Nanobody design against a Bacteroidota ABM domain-containing protein

The target is an ABM domain-containing protein from Bacteroidota.

Target sequence: MVIEYIRYQVELSGREAFLAAYTQAAAQLDASPYCLTYQLSECLEEAGQFILRIEWTSAGEHLDGFRKSDLFPAFFAHVKGFFTSIQEMRHYQFIPLHGKKEPAA

Starting nanobody, numbered sequentially like the target rather than by an antibody scheme: QVQLVESGGGLVQAGGSLRLSCAASGSIRGIGIFGWYRQAPGKQRDFLAVILDNGIPFYADSVKGRFTISRDNAKNTAYLQMNSLKVEDTAVYYCAALVKGEAYRLYWGQGTQVTVSS

Predicted complex (target, then binder):
Amino acid sequence: MVIEYIRYQVELSGREAFLAAYTQAAAQLDASPYCLTYQLSECLEEAGQFILRIEWTSAGEHLDGFRKSDLFPAFFAHVKGFFTSIQEMRHYQFIPLHGKKEPAA
Amino acid sequence: QVQLVESGGGLVQAGGSLRLSCAASGSIRGIGIFGWYRQAPGKQRDFLAVILDNGIPFYADSVKGRFTISRDNAKNTAYLQMNSLKVEDTAVYYCAALVKGEAYRLYWGQGTQVTVSS
Repeated sequence: MVIEYIRYQVELSGREAFLAAYTQAAAQLDASPYCLTYQLSECLEEAGQFILRIEWTSAGEHLDGFRKSDLFPAFFAHVKGFFTSIQEMRHYQFIPLHGKKEPAA
Repeated sequence: QVQLVESGGGLVQAGGSLRLSCAASGSIRGIGIFGWYRQAPGKQRDFLAVILDNGIPFYADSVKGRFTISRDNAKNTAYLQMNSLKVEDTAVYYCAALVKGEAYRLYWGQGTQVTVSS
């Protein structure tokens, strides 16, 4: 499993369009057999800064596979105007240090 | 360090054509995405076109088949062929690229002026 983090800086005037674009692009992540989860979060300290976290099934094989599949152009078509909002994009190896609390009663 | 340098801008009459180039140089292990943008005075920077590393292009509706983006991966260079130019196409044209050195980063060129006269 590999984890991809993409950090964006979006001007506030474009915030709604950004969220709508990524909501539509999520369909291609849902359709991929290699995407396990995805989460989009906005920074509380700096409005307009977002981080997209995607968990992929494998590191090397999948990184080029999804990007070379028909799903990637379809995904990218939704978000093509925001690729210049990317501040950084990095891939991380999952380290098996994790915990989950039971749901509150 | 990576640099993007645009060229091919200039003065052209309406209905004419120009071909812009964007050459990337420096420590490059790959270029995932090239893009072209423009900015007219007093306006926001407009998206025009992008091209993926597999050659698949995407265009803004505003350029309606008049513009064609292409890339030469061996030369780390992107091109924008602009046909049927209109006075409203007058702007500074910018190249942007998502380039892999150690990790992917976004780079912008300094821009090239395109002026379309009536």

All structures and binding effects described here are computed predictions, and none has been measured.

The first mutant carries Ala103Glu in the nanobody's CDR3, and computed binding goes down. Ala103 rests against Arg90 on a strand of the target, so a glutamate might seem well placed to form a salt bridge. The mutant has no reliably predicted binding pose, however, and the cause stays unclear. The starting design remains the parent sequence.

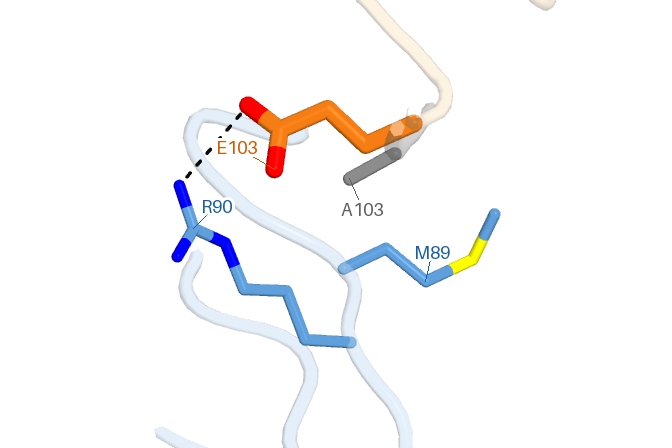
Ala103Glu is shown near target Met89 and Arg90, with the old side chain in gray, the new one in orange and target residues in blue. Throughout, dashed lines are the polar contacts of just the one model drawn; the text follows the consensus of the predictions, so the two can differ.

Leu106Asp, also in CDR3, is predicted to weaken binding. The leucine lies against the target's helical residues Phe83 and Thr84, while the aspartate mutant cannot be placed on the target with confidence. A short, charged side chain probably gives up the nonpolar contact and is costly to strip of water beside an aromatic ring.

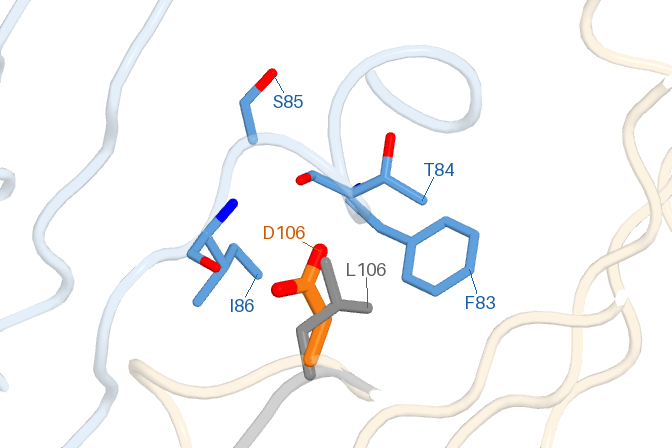
Leu106Asp is overlaid on the parent's pose, with target Phe83, Thr84, Ser85 and Ile86.

The CDR2 edit Asn54Ser is computed to be favorable. Neither asparagine nor serine makes a lasting contact with the target, so the contacts do not explain the gain. An effect on the loop's own conformation is possible but unproven. Ser54 becomes part of the parent sequence.

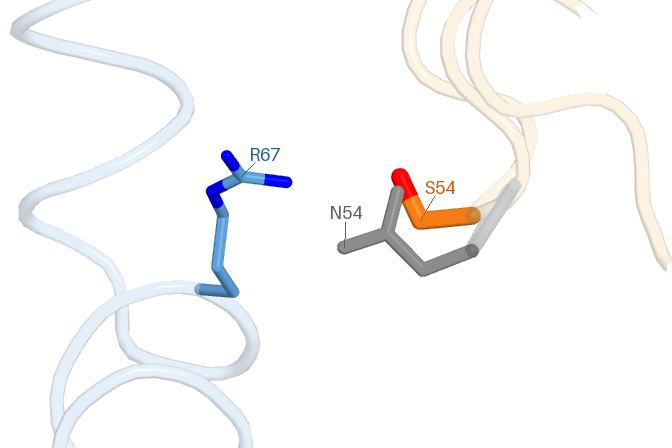
Asn54Ser is shown with target Arg67.

With Tyr104Phe in CDR3, computed binding goes down sharply. Tyr104 sits against Met89 on the target strand, and no dependable pose emerges for the phenylalanine version. Only a hydroxyl group separates the two residues, which suggests that it matters, although the contacts point to no partner for it. Tyrosine stays.

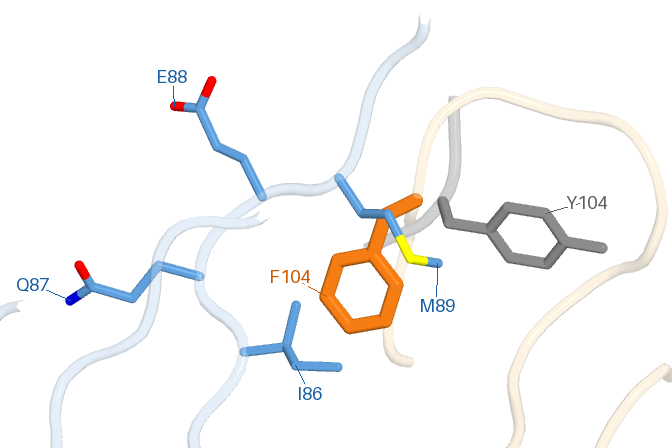
Tyr104Phe is shown beside target Ile86, Gln87, Glu88 and Met89.

Ala96Val, at the base of CDR3, leaves computed binding about where it was. The alanine only grazes target Phe83 and Thr84, and the larger valine makes proper contact with both. Elsewhere, the nanobody's Tyr37 loses touch with Phe83 and its Leu98 with Ile86. The local gain and the neighboring losses may cancel, and the parent sequence keeps alanine.

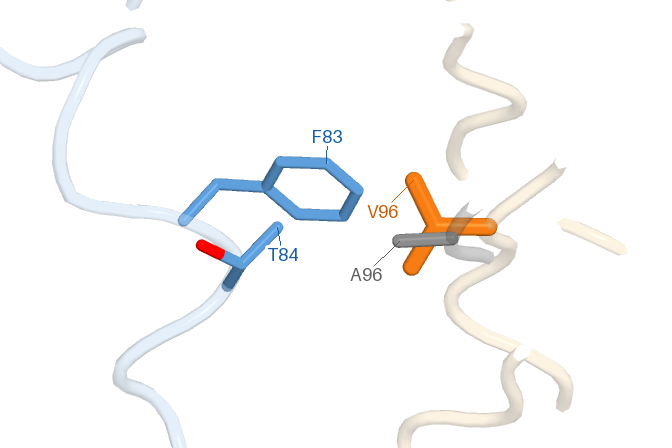
Ala96Val is shown with target Phe83 and Thr84.

The Leu106Glu mutant underperforms in silico by a wide margin. The leucine's contacts with target Phe83 and Thr84 give way to an uncertain pose, as they do with aspartate. Since a longer acid offers no rescue, the likely problem is negative charge on a surface that suits a hydrocarbon side chain.

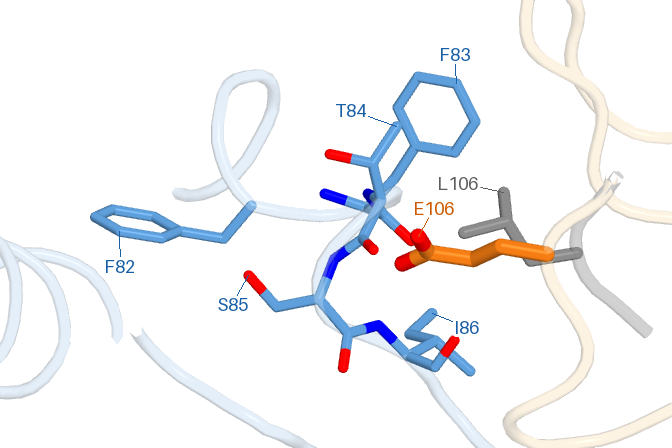
Leu106Glu is overlaid on the parent's pose, with target residues Phe82 through Ile86.

Arg105Lys in CDR3 is computed to be unfavorable. The nanobody's Arg105 lies close to the target's Arg90, a pairing of like charges that lysine would not remove. The mutant's position on the target is unresolved, so the contacts cannot say what is lost. Keeping the positive charge is evidently not enough to keep the predicted binding.

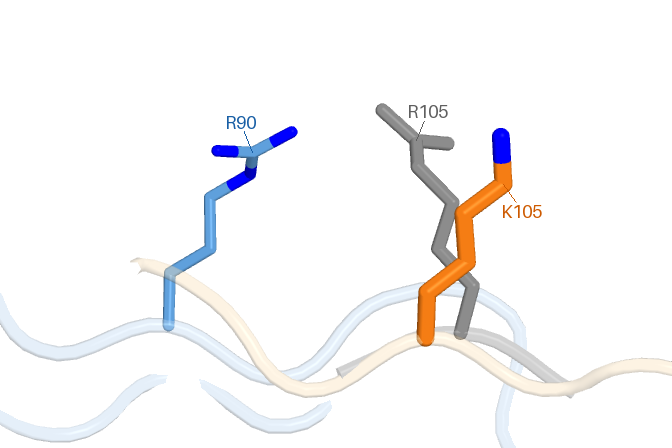
Arg105Lys is shown near target Arg90.

In CDR1, Ile33Pro is predicted to strengthen binding greatly. Proline touches the same target rings as isoleucine, Phe76 and Phe83. Around it, the nanobody's framework Tyr37 gains a hydrogen bond to the backbone of target Gly81, while Leu52 loses contact with target Pro73 and Leu106 with Phe83. Proline restricts the backbone and stacks well on aromatic rings, so it may hold CDR1 in a shape that fits this patch. The parent sequence now carries Pro33 along with Ser54.

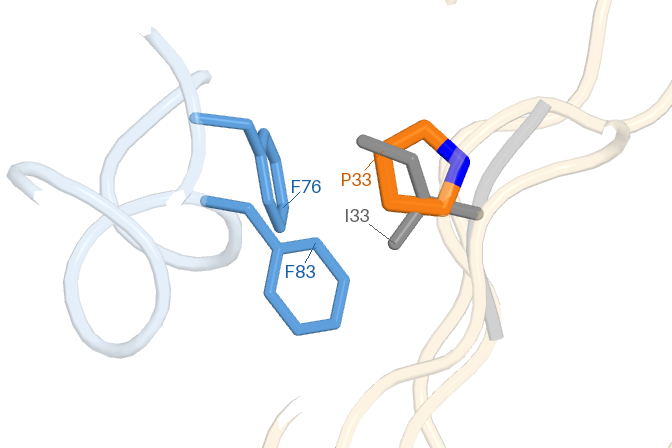
Ile33Pro is shown against target Phe76 and Phe83.

Changing that residue again, with Pro33Val, sends computed binding steeply down. Proline's contacts with target Phe76 and Phe83 are replaced by a pose too uncertain to interpret. Valine is nonpolar and close to proline in size, yet like isoleucine it fares much worse. This supports the inference that proline's ring and backbone constraint matter more than hydrophobicity alone, and Pro33 is retained.

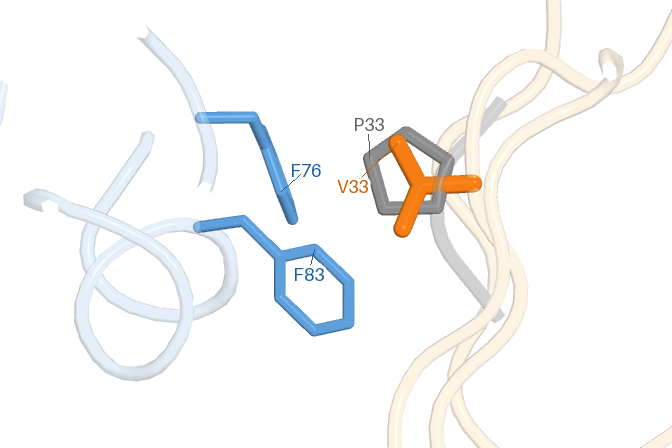
Pro33Val is shown with target Phe76 and Phe83.

Val50Arg, at the start of CDR2, is computed to be strongly unfavorable. Val50 nestles against the same two target phenylalanines, Phe76 and Phe83, and the arginine mutant finds no convincing pose. A long, charged side chain probably has neither room nor a partner in this nonpolar center of the interface.

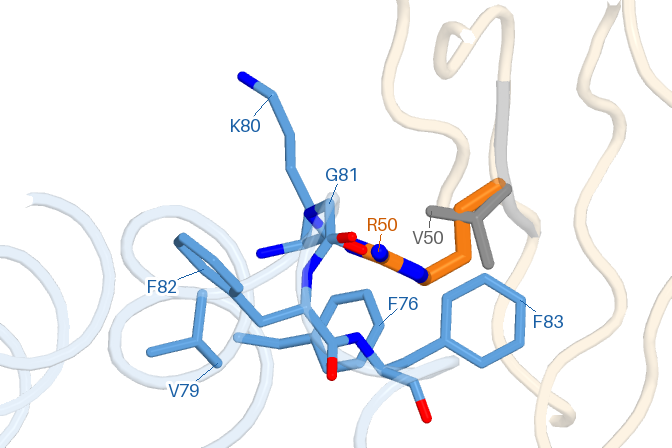
Val50Arg is overlaid on the parent's pose, with target Phe76 and residues Val79 through Phe83.

The Tyr104Arg edit is predicted to weaken binding severely. Arginine preserves both the tyrosine's contact with target Met89 and the hydrogen bond between their backbones, but it brings a positive charge close to target Arg67. A new hydrogen bond from the nanobody's Gln44 to target Ser13 and a contact from Val50 to target Lys80 do not make up the difference. Repulsion may contribute, but neutral phenylalanine also fares badly here, so the site seems to need tyrosine's particular combination of ring and hydroxyl.

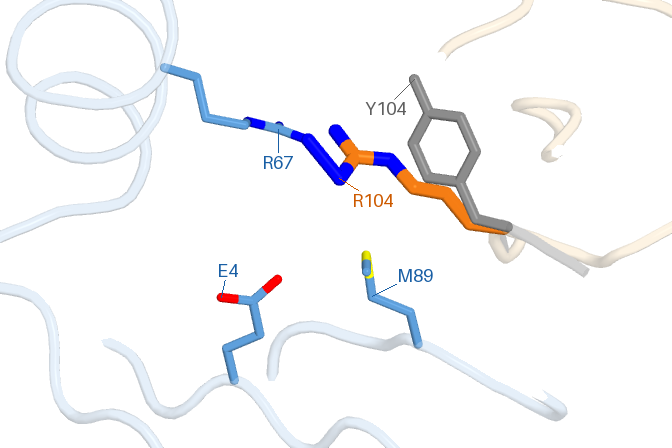
Tyr104Arg is shown among target Glu4, Arg67 and Met89.

Arg105Tyr is computed to be roughly neutral. In the current parent sequence, Arg105 forms a salt bridge with target Glu88 while sitting near the like-charged Arg90. Tyrosine instead leans on Glu88 and hydrogen bonds to Arg90, apparently an even trade. Given the lysine result, a broad, flat side chain capable of hydrogen bonding may count for more here than charge. Arginine is left in place.

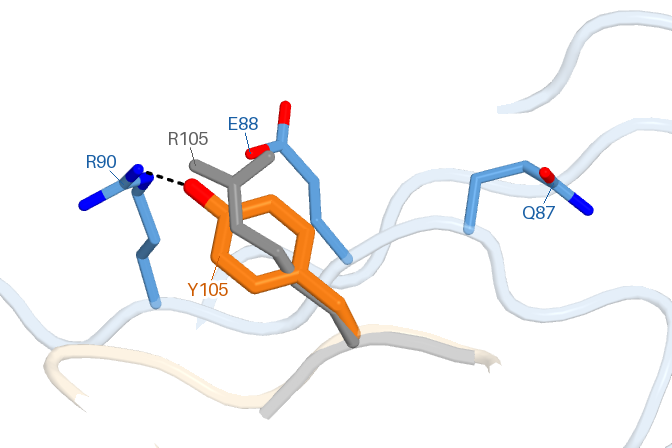
Arg105Tyr is shown with target Gln87, Glu88 and Arg90.

Computed binding falls a long way with Ala96Glu. Ala96 now touches target Phe83, and the glutamate mutant yields no trustworthy pose. Because valine is tolerated, a little extra bulk seems acceptable, whereas a longer, charged group probably cannot be buried beside the phenylalanine.

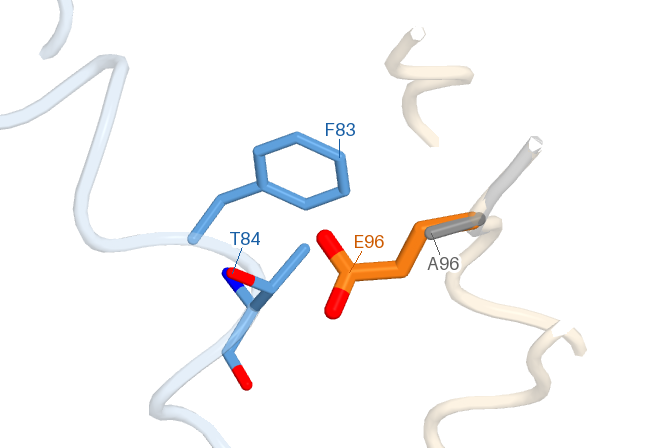
Ala96Glu is overlaid on the parent's pose, with target Phe83 and Thr84.

Leu106Phe underperforms the parent sequence in silico. At this stage the leucine touches target Thr84, and phenylalanine reaches Phe83 as well, while the nanobody's Leu52 regains target Pro73. Tyr37, however, loses its contact with Phe83 and its hydrogen bonds to Thr84 and the Gly81 backbone. The larger ring may be crowding this framework residue. Together with the two acids, the result suggests that position 106 needs a nonpolar side chain of moderate size.

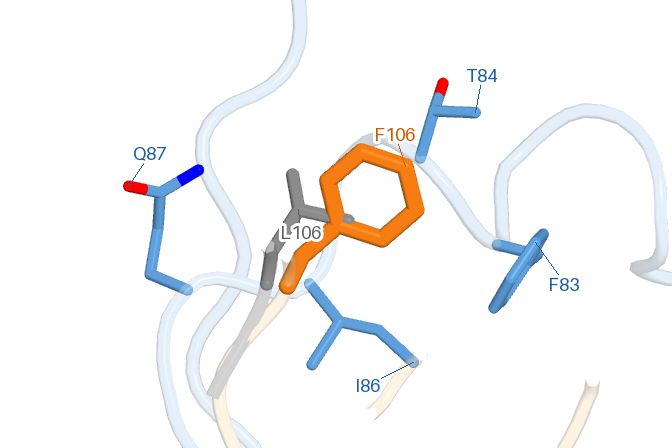
Leu106Phe is shown with target Phe83, Thr84, Ile86 and Gln87.

For Gly32Leu in CDR1, computed binding goes up. Glycine has no persistent contact with the target, whereas leucine reaches Arg67, whose long stem offers nonpolar surface. The nanobody's Leu52 also recovers target Pro73, and Leu106 recovers Phe83. In exchange, Tyr37 gives up its hydrogen bonds to target Gly81 and Thr84, and framework Phe47 leaves target Lys80. The added nonpolar contact, perhaps helped by a less flexible loop, seems to outweigh those losses. Leu32 joins Pro33 and Ser54 in the parent sequence.

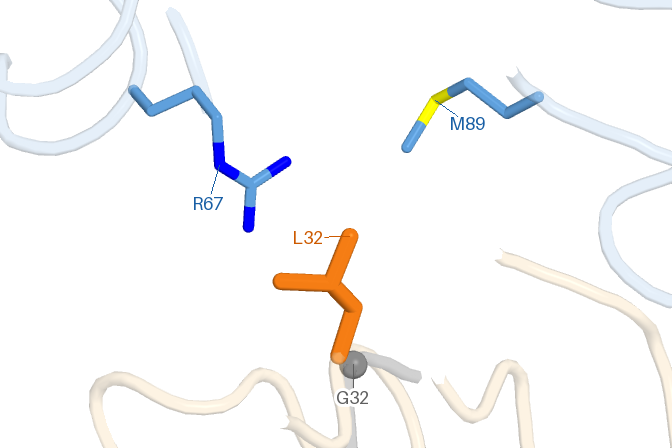
Gly32Leu is shown near target Arg67 and Met89.

Ala103Pro is predicted to weaken binding markedly. Proline keeps the alanine's contact with target Arg90, and the nanobody even recovers the Tyr37 hydrogen bonds to Gly81 and Thr84 and the Phe47 contact with Lys80. The contacts therefore do not account for the drop. One possibility is that proline strains CDR3 just before Tyr104, whose backbone pairs with the target strand. Alanine, which also does better than glutamate, stays.

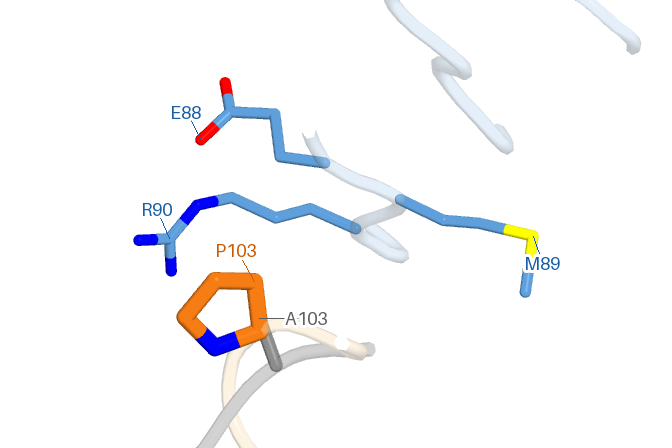
Ala103Pro is shown beside target Glu88, Met89 and Arg90.

Glu102Gly, in CDR3, makes no appreciable difference to computed binding. The glutamate forms a salt bridge with target Arg90, and glycine makes no stable contact in its place. The bridge may be worth little overall, as is common when water competes for both charges. The parent sequence keeps Glu102.

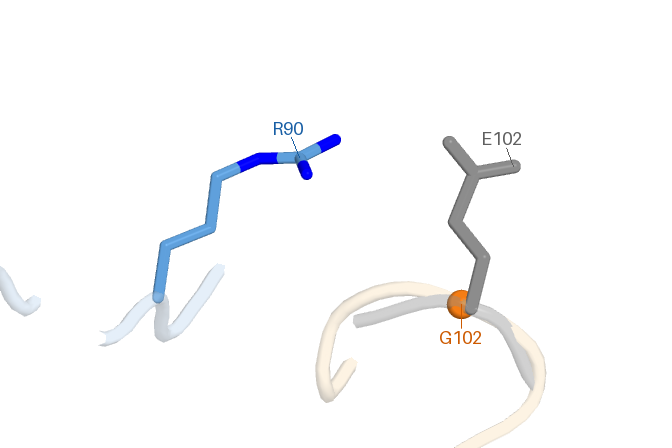
Glu102Gly is shown with target Arg90.

The best design overall combines Gly32Leu, Ile33Pro and Asn54Ser. It far outperforms the starting nanobody in silico, and its interface is predicted with confidence.

Final sequence: QVQLVESGGGLVQAGGSLRLSCAASGSIRGILPFGWYRQAPGKQRDFLAVILDSGIPFYADSVKGRFTISRDNAKNTAYLQMNSLKVEDTAVYYCAALVKGEAYRLYWGQGTQVTVSS

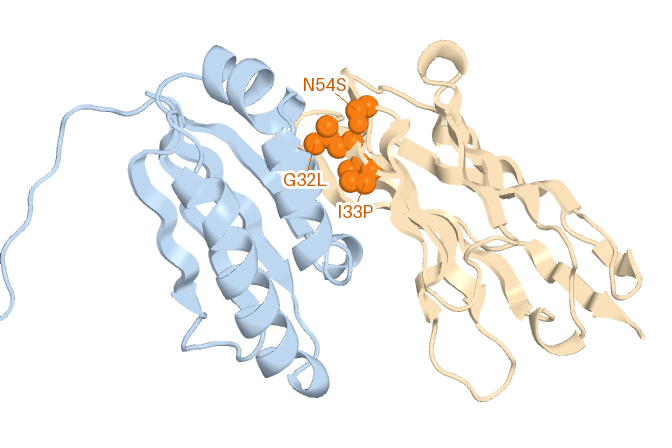
The final complex is shown with the target in pale blue, the nanobody in pale orange and the side chains that differ from the start as orange spheres.

The predictions favor a binder that covers the target's helical patch around Phe76 and Phe83 with close-fitting nonpolar side chains. Pro33 and Val50 meet both rings, and proline is much preferred to isoleucine or valine at 33. Position 106 does best with leucine against Phe83 and Thr84, position 96 accepts alanine or valine, and leucine at 32 extends the interface to target Arg67. Serine is favored over asparagine at 54 without a steady target contact.

Several nanobody residues support the modelled interface but are untested. Leu52, Ile56 and Phe58 together cover target Phe72, Pro73, Phe76, Ala77 and Lys80. Tyr37 and Trp108 meet target Thr84, Leu98 meets Ile86, and Asp53 forms a salt bridge with Arg67.

Along the target strand from Glu88 to Arg90, the predictions favor alanine at nanobody position 103, tyrosine at 104 with its backbone bonded to Met89, and arginine or tyrosine at 105. The salt bridge from Glu102 appears dispensable. They disfavor charged side chains at 50, 96 and 106, extra bulk at 106, and glutamate or proline at 103. Even the conservative edits Tyr104Phe and Arg105Lys lower computed binding, so neither chemical similarity nor an added contact is a safe guide to predicted improvement on this target.